Researcher: The target is a polymerase beta nucleotidyltransferase domain-containing protein from Pseudomonadota: MQRIDPRDREEIVRILAPLAQRHQAIVYLFGSRARGDARRTSDIDLAVRAAMPIPADTLAEAKQALEDSRVPFRVDLVDYETAASELRQAIDAEGVAWIG

The starting minibinder is: SMAALRLVQGMEAAGETDVQKIKRRFLAQLGEDLDLSDPTDRSYFDWAVPKLGRMAGAGDARKLLDFARAVPERVLAQPN

In silico complex, binder last:
């Protein structure tokens, strides 16, 4: 079970939903919060997956919006299609769909 | 913890801006117990404190100084 304040999840989804809709992407939570072994202070690890990599400037804008949000934890956002194979394997094993 | 609570109460009474709401959320997290020998808590502290410092306004400076004085001694004493 994920241990993320519903208000923080709602804010993240609000920020990422337009990107996900435009690119027909799925957004996954992965990492320690998806596994259930997170500390309260753990990063929130997100991956976006579409048929093609998200344009770099679009991804950078999404990362900045997450950084400027009211979420009081570090939110890491990676593109599944450009991620290293070990990271893709972790997303495949642990990922919990939040959008899409 | 008490310094973070007082800051949150003051921000609520003053009618918060979006920046003040973000500060409140960060102060609440830093006001909880952190184990700075734990890599996750250390990484969070190292990320969050500078971010909160950049958001501090003149009206917050005394409260942030009181908070920082309570935390640095613990950080300096920890081996990692």

Modeller: Every structure and outcome here is computed rather than measured.

Researcher: The first step puts glutamine in place of Tyr44 and tyrosine in place of Trp47. The original rings cover the target's Thr41, Pro72, Phe73 and Arg74. Would that likely compromise the binder's hold?

Modeller: Unlikely; the predicted hold stays about the same, and the starting design remains the incumbent. The pose shifts, but glutamine keeps tyrosine's hydrogen bond to the target's Pro72 backbone, and the new ring still meets its Phe73 and Arg74, which may suffice.

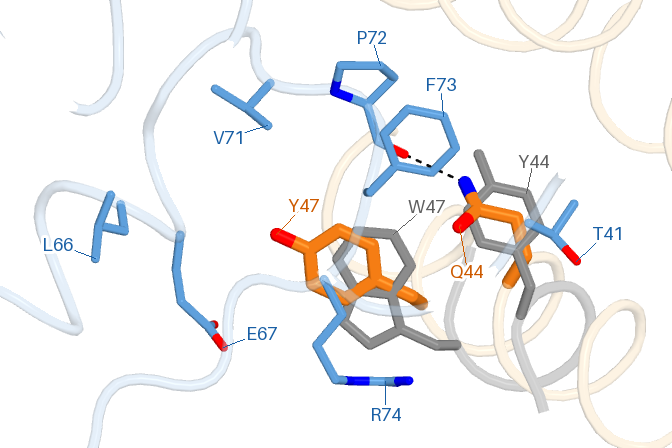
Glutamine in place of Tyr44 and tyrosine in place of Trp47 near target Pro72 and Phe73, with old side chains gray, new ones orange and target residues blue. Dashes in these pictures mark polar contacts in a single prediction; the text follows the consensus of the predictions, so the two can differ.

Researcher: The binder's Asp38 forms a salt bridge with target Arg39. Weaker or stronger: glutamate in place of Asp38, with arginine in place of Tyr44?

Modeller: Weaker, by prediction, with no reliable pose. Arginine may be unwelcome on a surface already rich in arginines, though either change could be responsible.

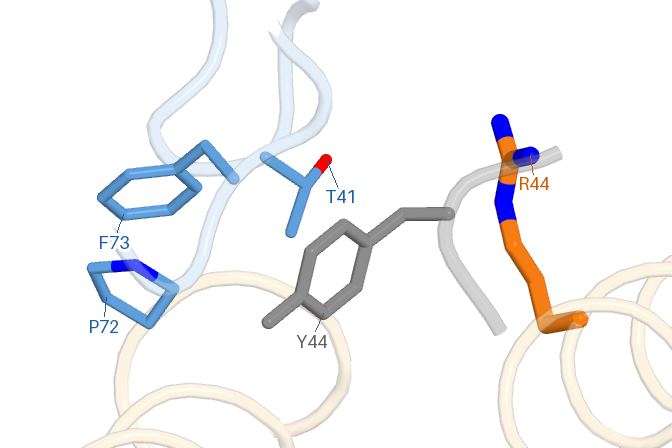
Arginine in place of Tyr44, overlaid on the earlier pose near target Thr41, Pro72 and Phe73.

Researcher: Judge arginine in place of Gln29, proline in place of Glu32, glutamate in place of Leu34 and lysine in place of Tyr44. The first three sit by target Arg40, the leucine only grazing it. Does binding drop?

Modeller: Yes, predicted binding drops, and the binder's placement is uncertain. Proline may disturb helix 2, and the new positive charges may repel target Arg40.

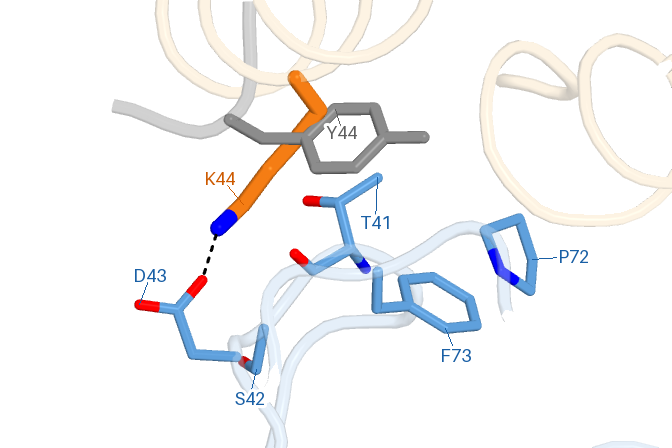
Lysine in place of Tyr44 near target Thr41, Pro72 and Phe73.

Researcher: Any benefit from histidine in place of Arg25, glutamate in place of Asp41, glycine in place of Tyr44 and methionine in place of Lys51? The charged originals pair with the target's Asp8, Arg39 and Glu67, respectively.

Modeller: None. It's a large predicted liability, without a dependable pose. Possible causes include the lost charge pairs and glycine, which removes a ring and tends to loosen helices.

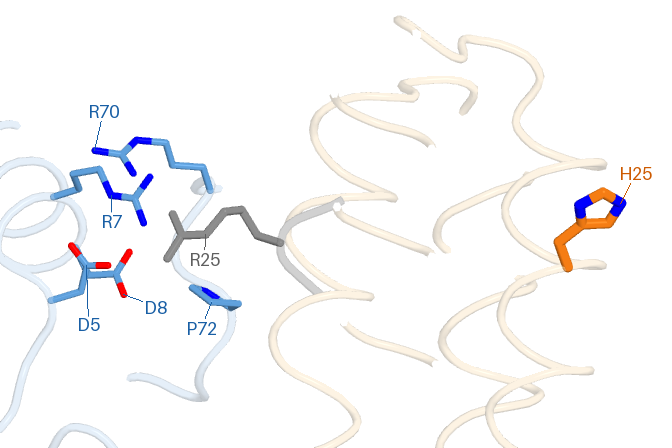
Histidine in place of Arg25, overlaid on the earlier pose near target Arg7 and Asp8.

Researcher: Take tryptophan in place of both Glu32 and Thr40, leucine in place of Asp41 and arginine in place of Lys51. The threonine rests against target Arg39 and Ser42. Would these compromise the hold?

Modeller: Yes, severely, the prediction says, and no clear pose emerges. Leucine cannot form aspartate's salt bridge, and a neighbouring tryptophan might crowd the target's loop.

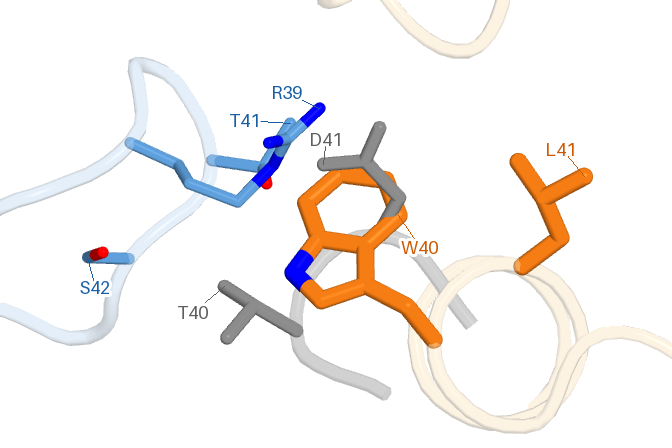
Tryptophan in place of Thr40 and leucine in place of Asp41, overlaid on the earlier pose near target Arg39 and Thr41.

Researcher: Weaker or stronger: glutamate in place of Gln20 and lysine in place of Arg25, both in helix 2? The glutamine has no lasting contact; the arginine pairs with target Asp8 but lies near the like-charged target Arg7.

Modeller: Much stronger in the prediction, making this the incumbent. Neither new residue steadily touches the target. The binder repositions, giving up helix 2 contacts, while its helix 3 residues Asp41 and Trp47 gain bonds to target Arg40 and Glu67, respectively. The gain may come from that shift, though the contacts don't explain its cause.

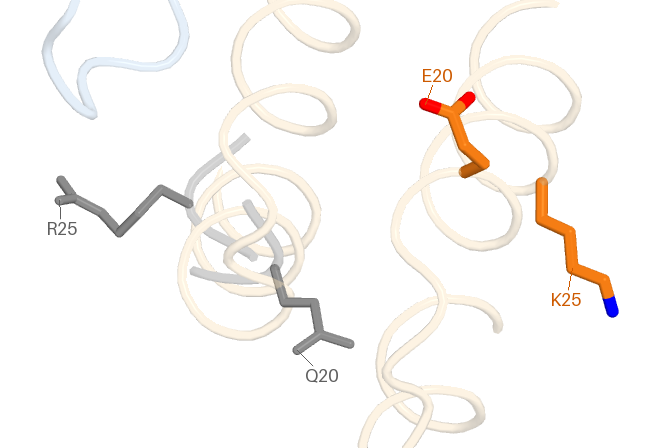
Lysine in place of Arg25 and glutamate in place of Gln20, with the old binder overlaid on the new pose.

Researcher: Judge proline in place of Val19, arginine in place of Lys25, histidine in place of Asp38 and alanine in place of the binder's own Pro72. Only the aspartate has a steady partner, target Arg39. Does binding drop?

Modeller: No, predicted binding climbs, and all these changes pass into the incumbent. Histidine lies against target Arg39 and hydrogen-bonds to it, while the binder's Asp41 switches its salt bridge from target Arg40 to Arg39. That may help, as might removing proline from helix 4, but no change is isolated.

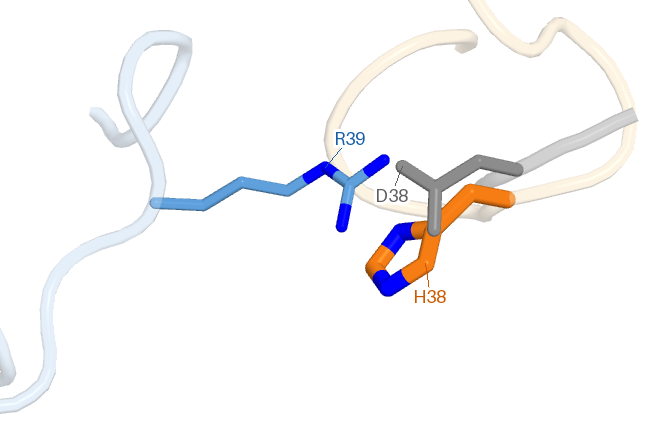
Histidine in place of Asp38 beside target Arg39.

Researcher: Any benefit from histidine in place of Asp41 and glutamine in place of Lys51? The aspartate bonds to target Arg39 and Thr41, the lysine to the target's backbone at Glu67 and Ser69.

Modeller: None; it's a predicted liability. Histidine merely leans on target Thr41, and glutamine bonds to target Glu67 without those backbone links. The missing salt bridge plausibly contributes.

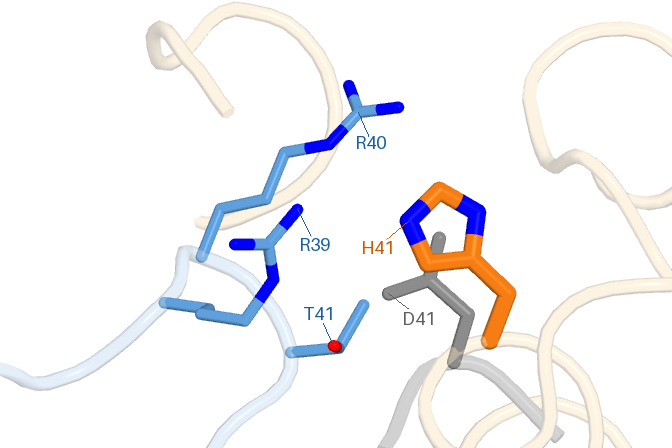
Histidine in place of Asp41 near target Arg39, Arg40 and Thr41.

Researcher: Consider leucine in place of Asp33, arginine in place of Leu34, glutamine in place of Tyr44 and tryptophan in place of Val71. The aspartate makes a backbone hydrogen bond with target Arg40, which the old leucine grazes; the others contact target Pro72. Would the hold suffer?

Modeller: Yes, the predicted hold suffers badly. Binder positions 33 and 34 lose touch, while glutamine and tryptophan keep their predecessors' contacts. Glutamine was tolerated earlier, so suspicion falls on the lost bond, added charge or tryptophan's bulk.

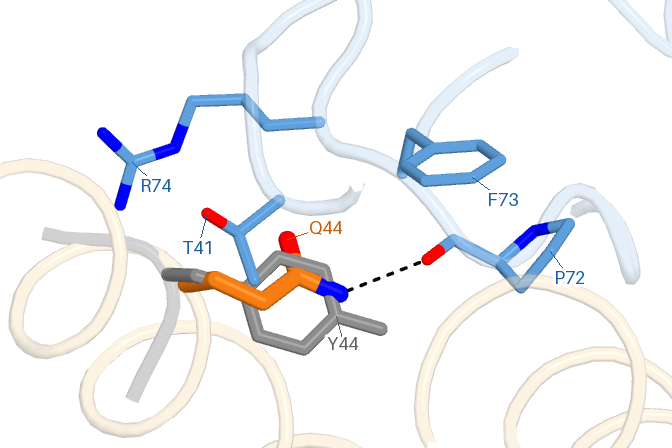
Glutamine in place of Tyr44 near target Thr41 and Pro72.

Researcher: Weaker or stronger: glutamine in place of Ser1, tyrosine in place of Leu34, alanine in place of Thr40 and tyrosine in place of the binder's Arg74? The first two skim target Arg40, the threonine fits against that same loop, and the arginine pairs with target Asp8.

Modeller: Far weaker, as modelled. The first two positions have no steady contact, and alanine scarcely reaches the loop. The binder's Tyr74 hydrogen-bonds to target Asp5 and Arg7, which apparently cannot make up for the lost packing and salt bridge.

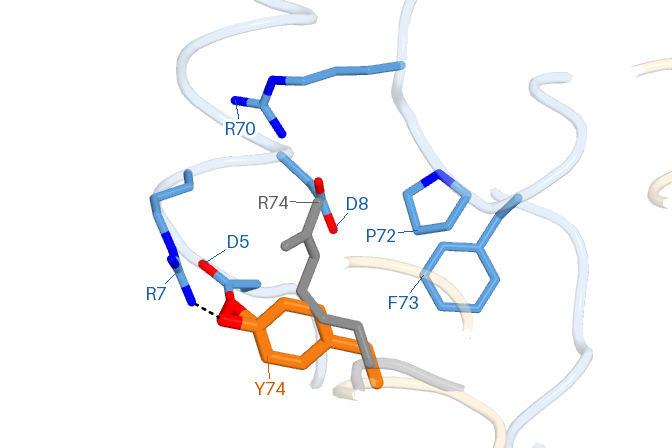
Tyrosine in place of binder Arg74 near target Asp5, Arg7 and Asp8.

Researcher: Judge aspartate in place of His38, phenylalanine in place of Trp47, glutamate in place of binder Arg74 and methionine in place of Leu76. The originals bond to target Arg39, Glu67, Asp8 and Arg40, respectively. Does binding drop?

Modeller: Yes, it is predicted to drop. Aspartate pairs with target Arg39 and methionine keeps the backbone bond, but phenylalanine loses tryptophan's hydrogen bond. Glutamate pairs with target Arg7 while approaching the target's acidic Asp5 and Asp8, probably a poor trade.

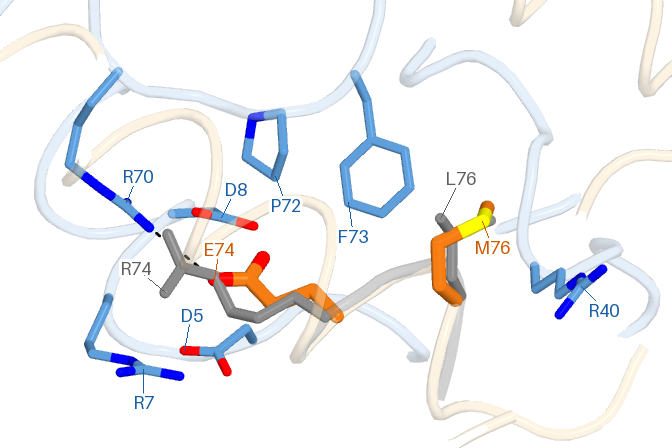
Glutamate in place of binder Arg74 and methionine in place of Leu76 near target Arg7, Asp8 and Arg40.

Researcher: Any benefit from glutamate in place of both Trp47 and Phe67, glutamine in place of Val75 and serine in place of Asn80? The first three cover target Pro72 and Phe73 between them; the asparagine bonds to target Arg3 and Arg40.

Modeller: None. It's a major predicted liability, leaving no trustworthy pose. Burying charged and polar groups against that nonpolar patch is probably costly.

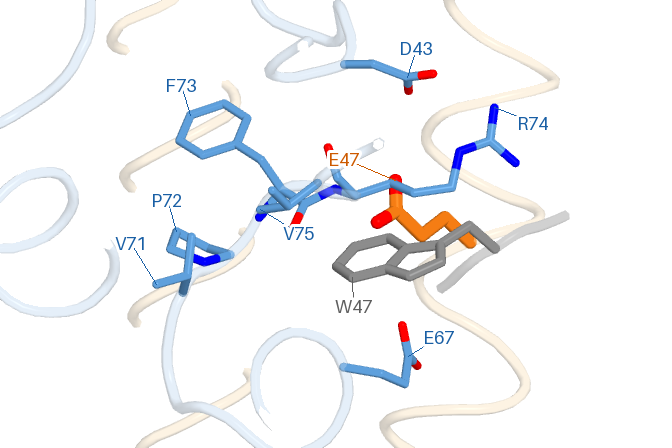
Glutamate in place of Trp47, overlaid on the earlier pose near target Glu67, Pro72 and Phe73.

Researcher: Would glutamate in place of both Asp41 and Tyr44 compromise the hold? Both originals contact target Thr41.

Modeller: Yes, a large loss is predicted. The binder's Glu41 finds no stable partner, and its Glu44 only brushes target Thr41. Position 41 may need aspartate's shorter reach as well as its charge, though losing tyrosine could matter just as much.

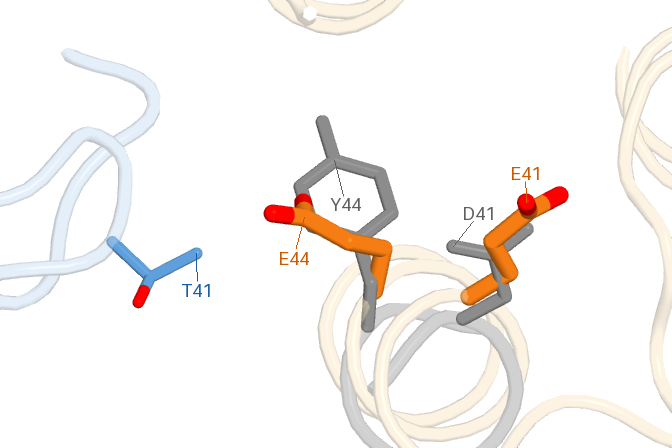
Glutamate in place of Tyr44 and Asp41 near target Thr41, with the old binder overlaid on the new pose.

Researcher: Weaker or stronger: tryptophan in place of His38 and tyrosine in place of Leu76? The histidine hydrogen-bonds to target Arg39, and the leucine's backbone to target Arg40.

Modeller: Much weaker, by prediction. The new rings touch those arginines, but both hydrogen bonds vanish, along with the salt bridge from the binder's Asp41. Extra bulk may disrupt this polar network.

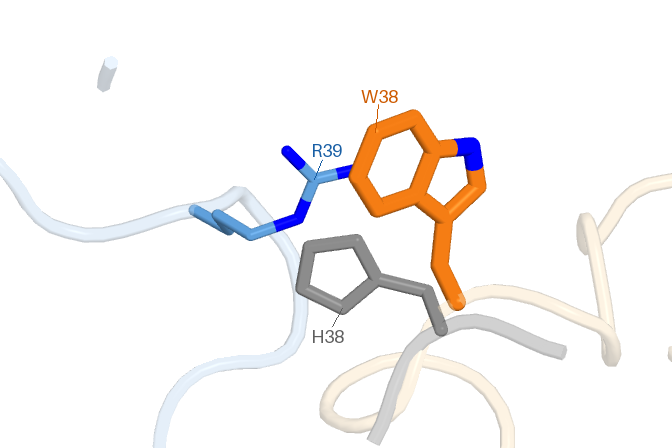
Tryptophan in place of His38 beside target Arg39.

Researcher: Judge aspartate in place of Ser43, arginine in place of both Tyr44 and Lys51, and alanine in place of binder Arg74. The serine hardly reaches the target's own Arg74; the others bond to target Pro72, Glu67 and Asp8, respectively. Does binding drop?

Modeller: Yes, predicted binding drops steeply. Binder Asp43 and Arg51 form salt bridges with target Arg74 and Glu67, but the pose moves, alanine cannot pair with target Asp8, and binder His38 leaves target Arg39. The new pairs seem unable to compensate.

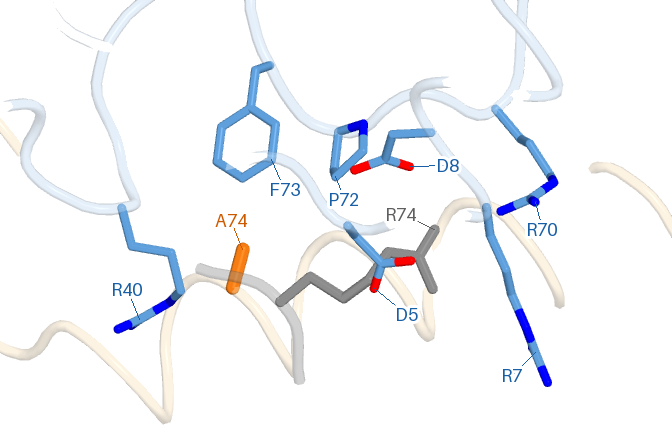
Alanine in place of binder Arg74 near target Asp8 and Phe73.

Researcher: Any benefit from tyrosine in place of Phe67 and glutamine in place of Asn80? The phenylalanine lies on target Arg70 and Pro72; the asparagine touches target Arg3, Arg39 and Arg40.

Modeller: No predicted benefit, no harm, so the incumbent stays. Tyrosine adds a hydrogen bond to the target's Val71 backbone, and glutamine bonds to its Arg39 and Arg40, but the binder's tail releases target Arg3. These may cancel out.

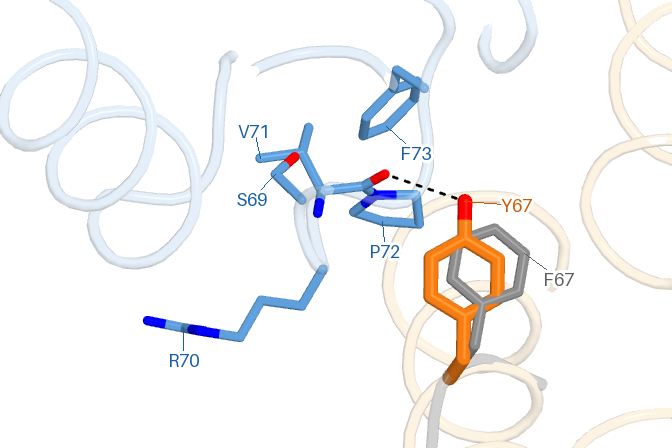
Tyrosine in place of Phe67 near target Arg70, Val71 and Pro72.

Researcher: At those same contacts, would leucine in place of Phe67 and tryptophan in place of Asn80 compromise the hold?

Modeller: Yes, the modelled hold weakens. Leucine reaches target Pro72 but not Arg70. Tryptophan spreads over target Arg3 and Ala38 through Arg40, yet the tail loses hydrogen bonds that this packing probably cannot replace.

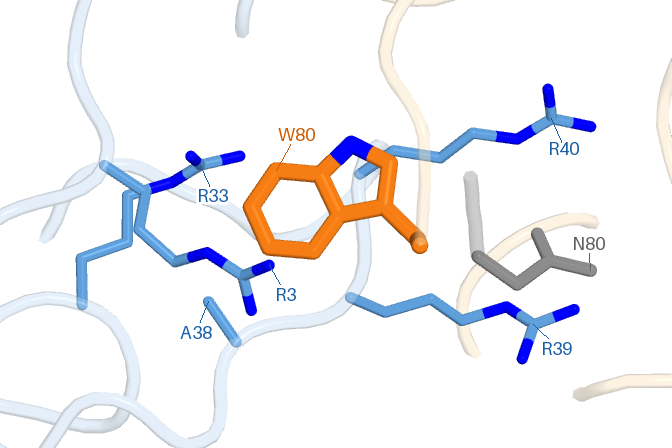
Tryptophan in place of Asn80 near target Arg3, Arg39 and Arg40.

Researcher: Which design is best overall?

Modeller: The incumbent from the seventh step, predicted to bind far better than the start. It carries Pro19, Glu20, His38 and Ala72, with Arg25 restored: SMAALRLVQGMEAAGETDPEKIKRRFLAQLGEDLDLSHPTDRSYFDWAVPKLGRMAGAGDARKLLDFARAVAERVLAQPN

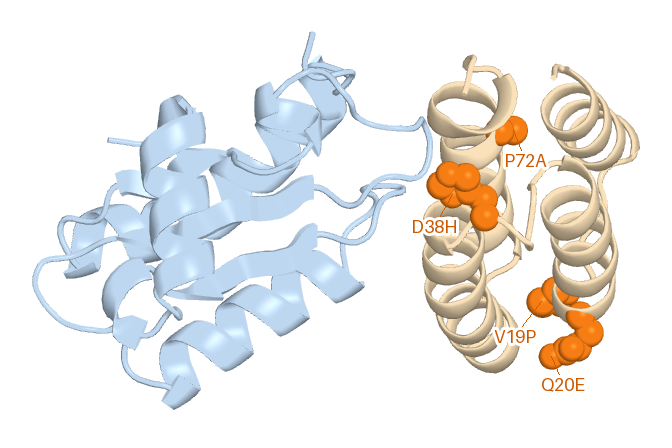
The final complex, with the target pale blue, the binder pale orange and side chains differing from the start as orange spheres.

Researcher: What does this target want from a binder?

Modeller: Changes always came in groups, so each preference is an inference. Along the target's loop from Arg39 to Ser42, the predictions favor closely fitted polar partners: the binder's His38, Thr40 and especially Asp41, supported by backbone hydrogen bonds from its Asp33, Leu76 and tail.

Around target Pro72 and Phe73, they favor aromatic and nonpolar side chains, such as the binder's Trp47, Phe67, Val71 and Val75, with a neutral hydrogen-bond donor at position 44. They also favor positive binder residues at the acidic sites: Lys51 and Arg54 by target Glu67, and Arg74 by target Asp8.

They disfavor charge at binder positions 44, 47 and 67, replacing the binder's Asp41 or Arg74, and bulky rings that cost hydrogen bonds around the target's Arg39 and Arg40.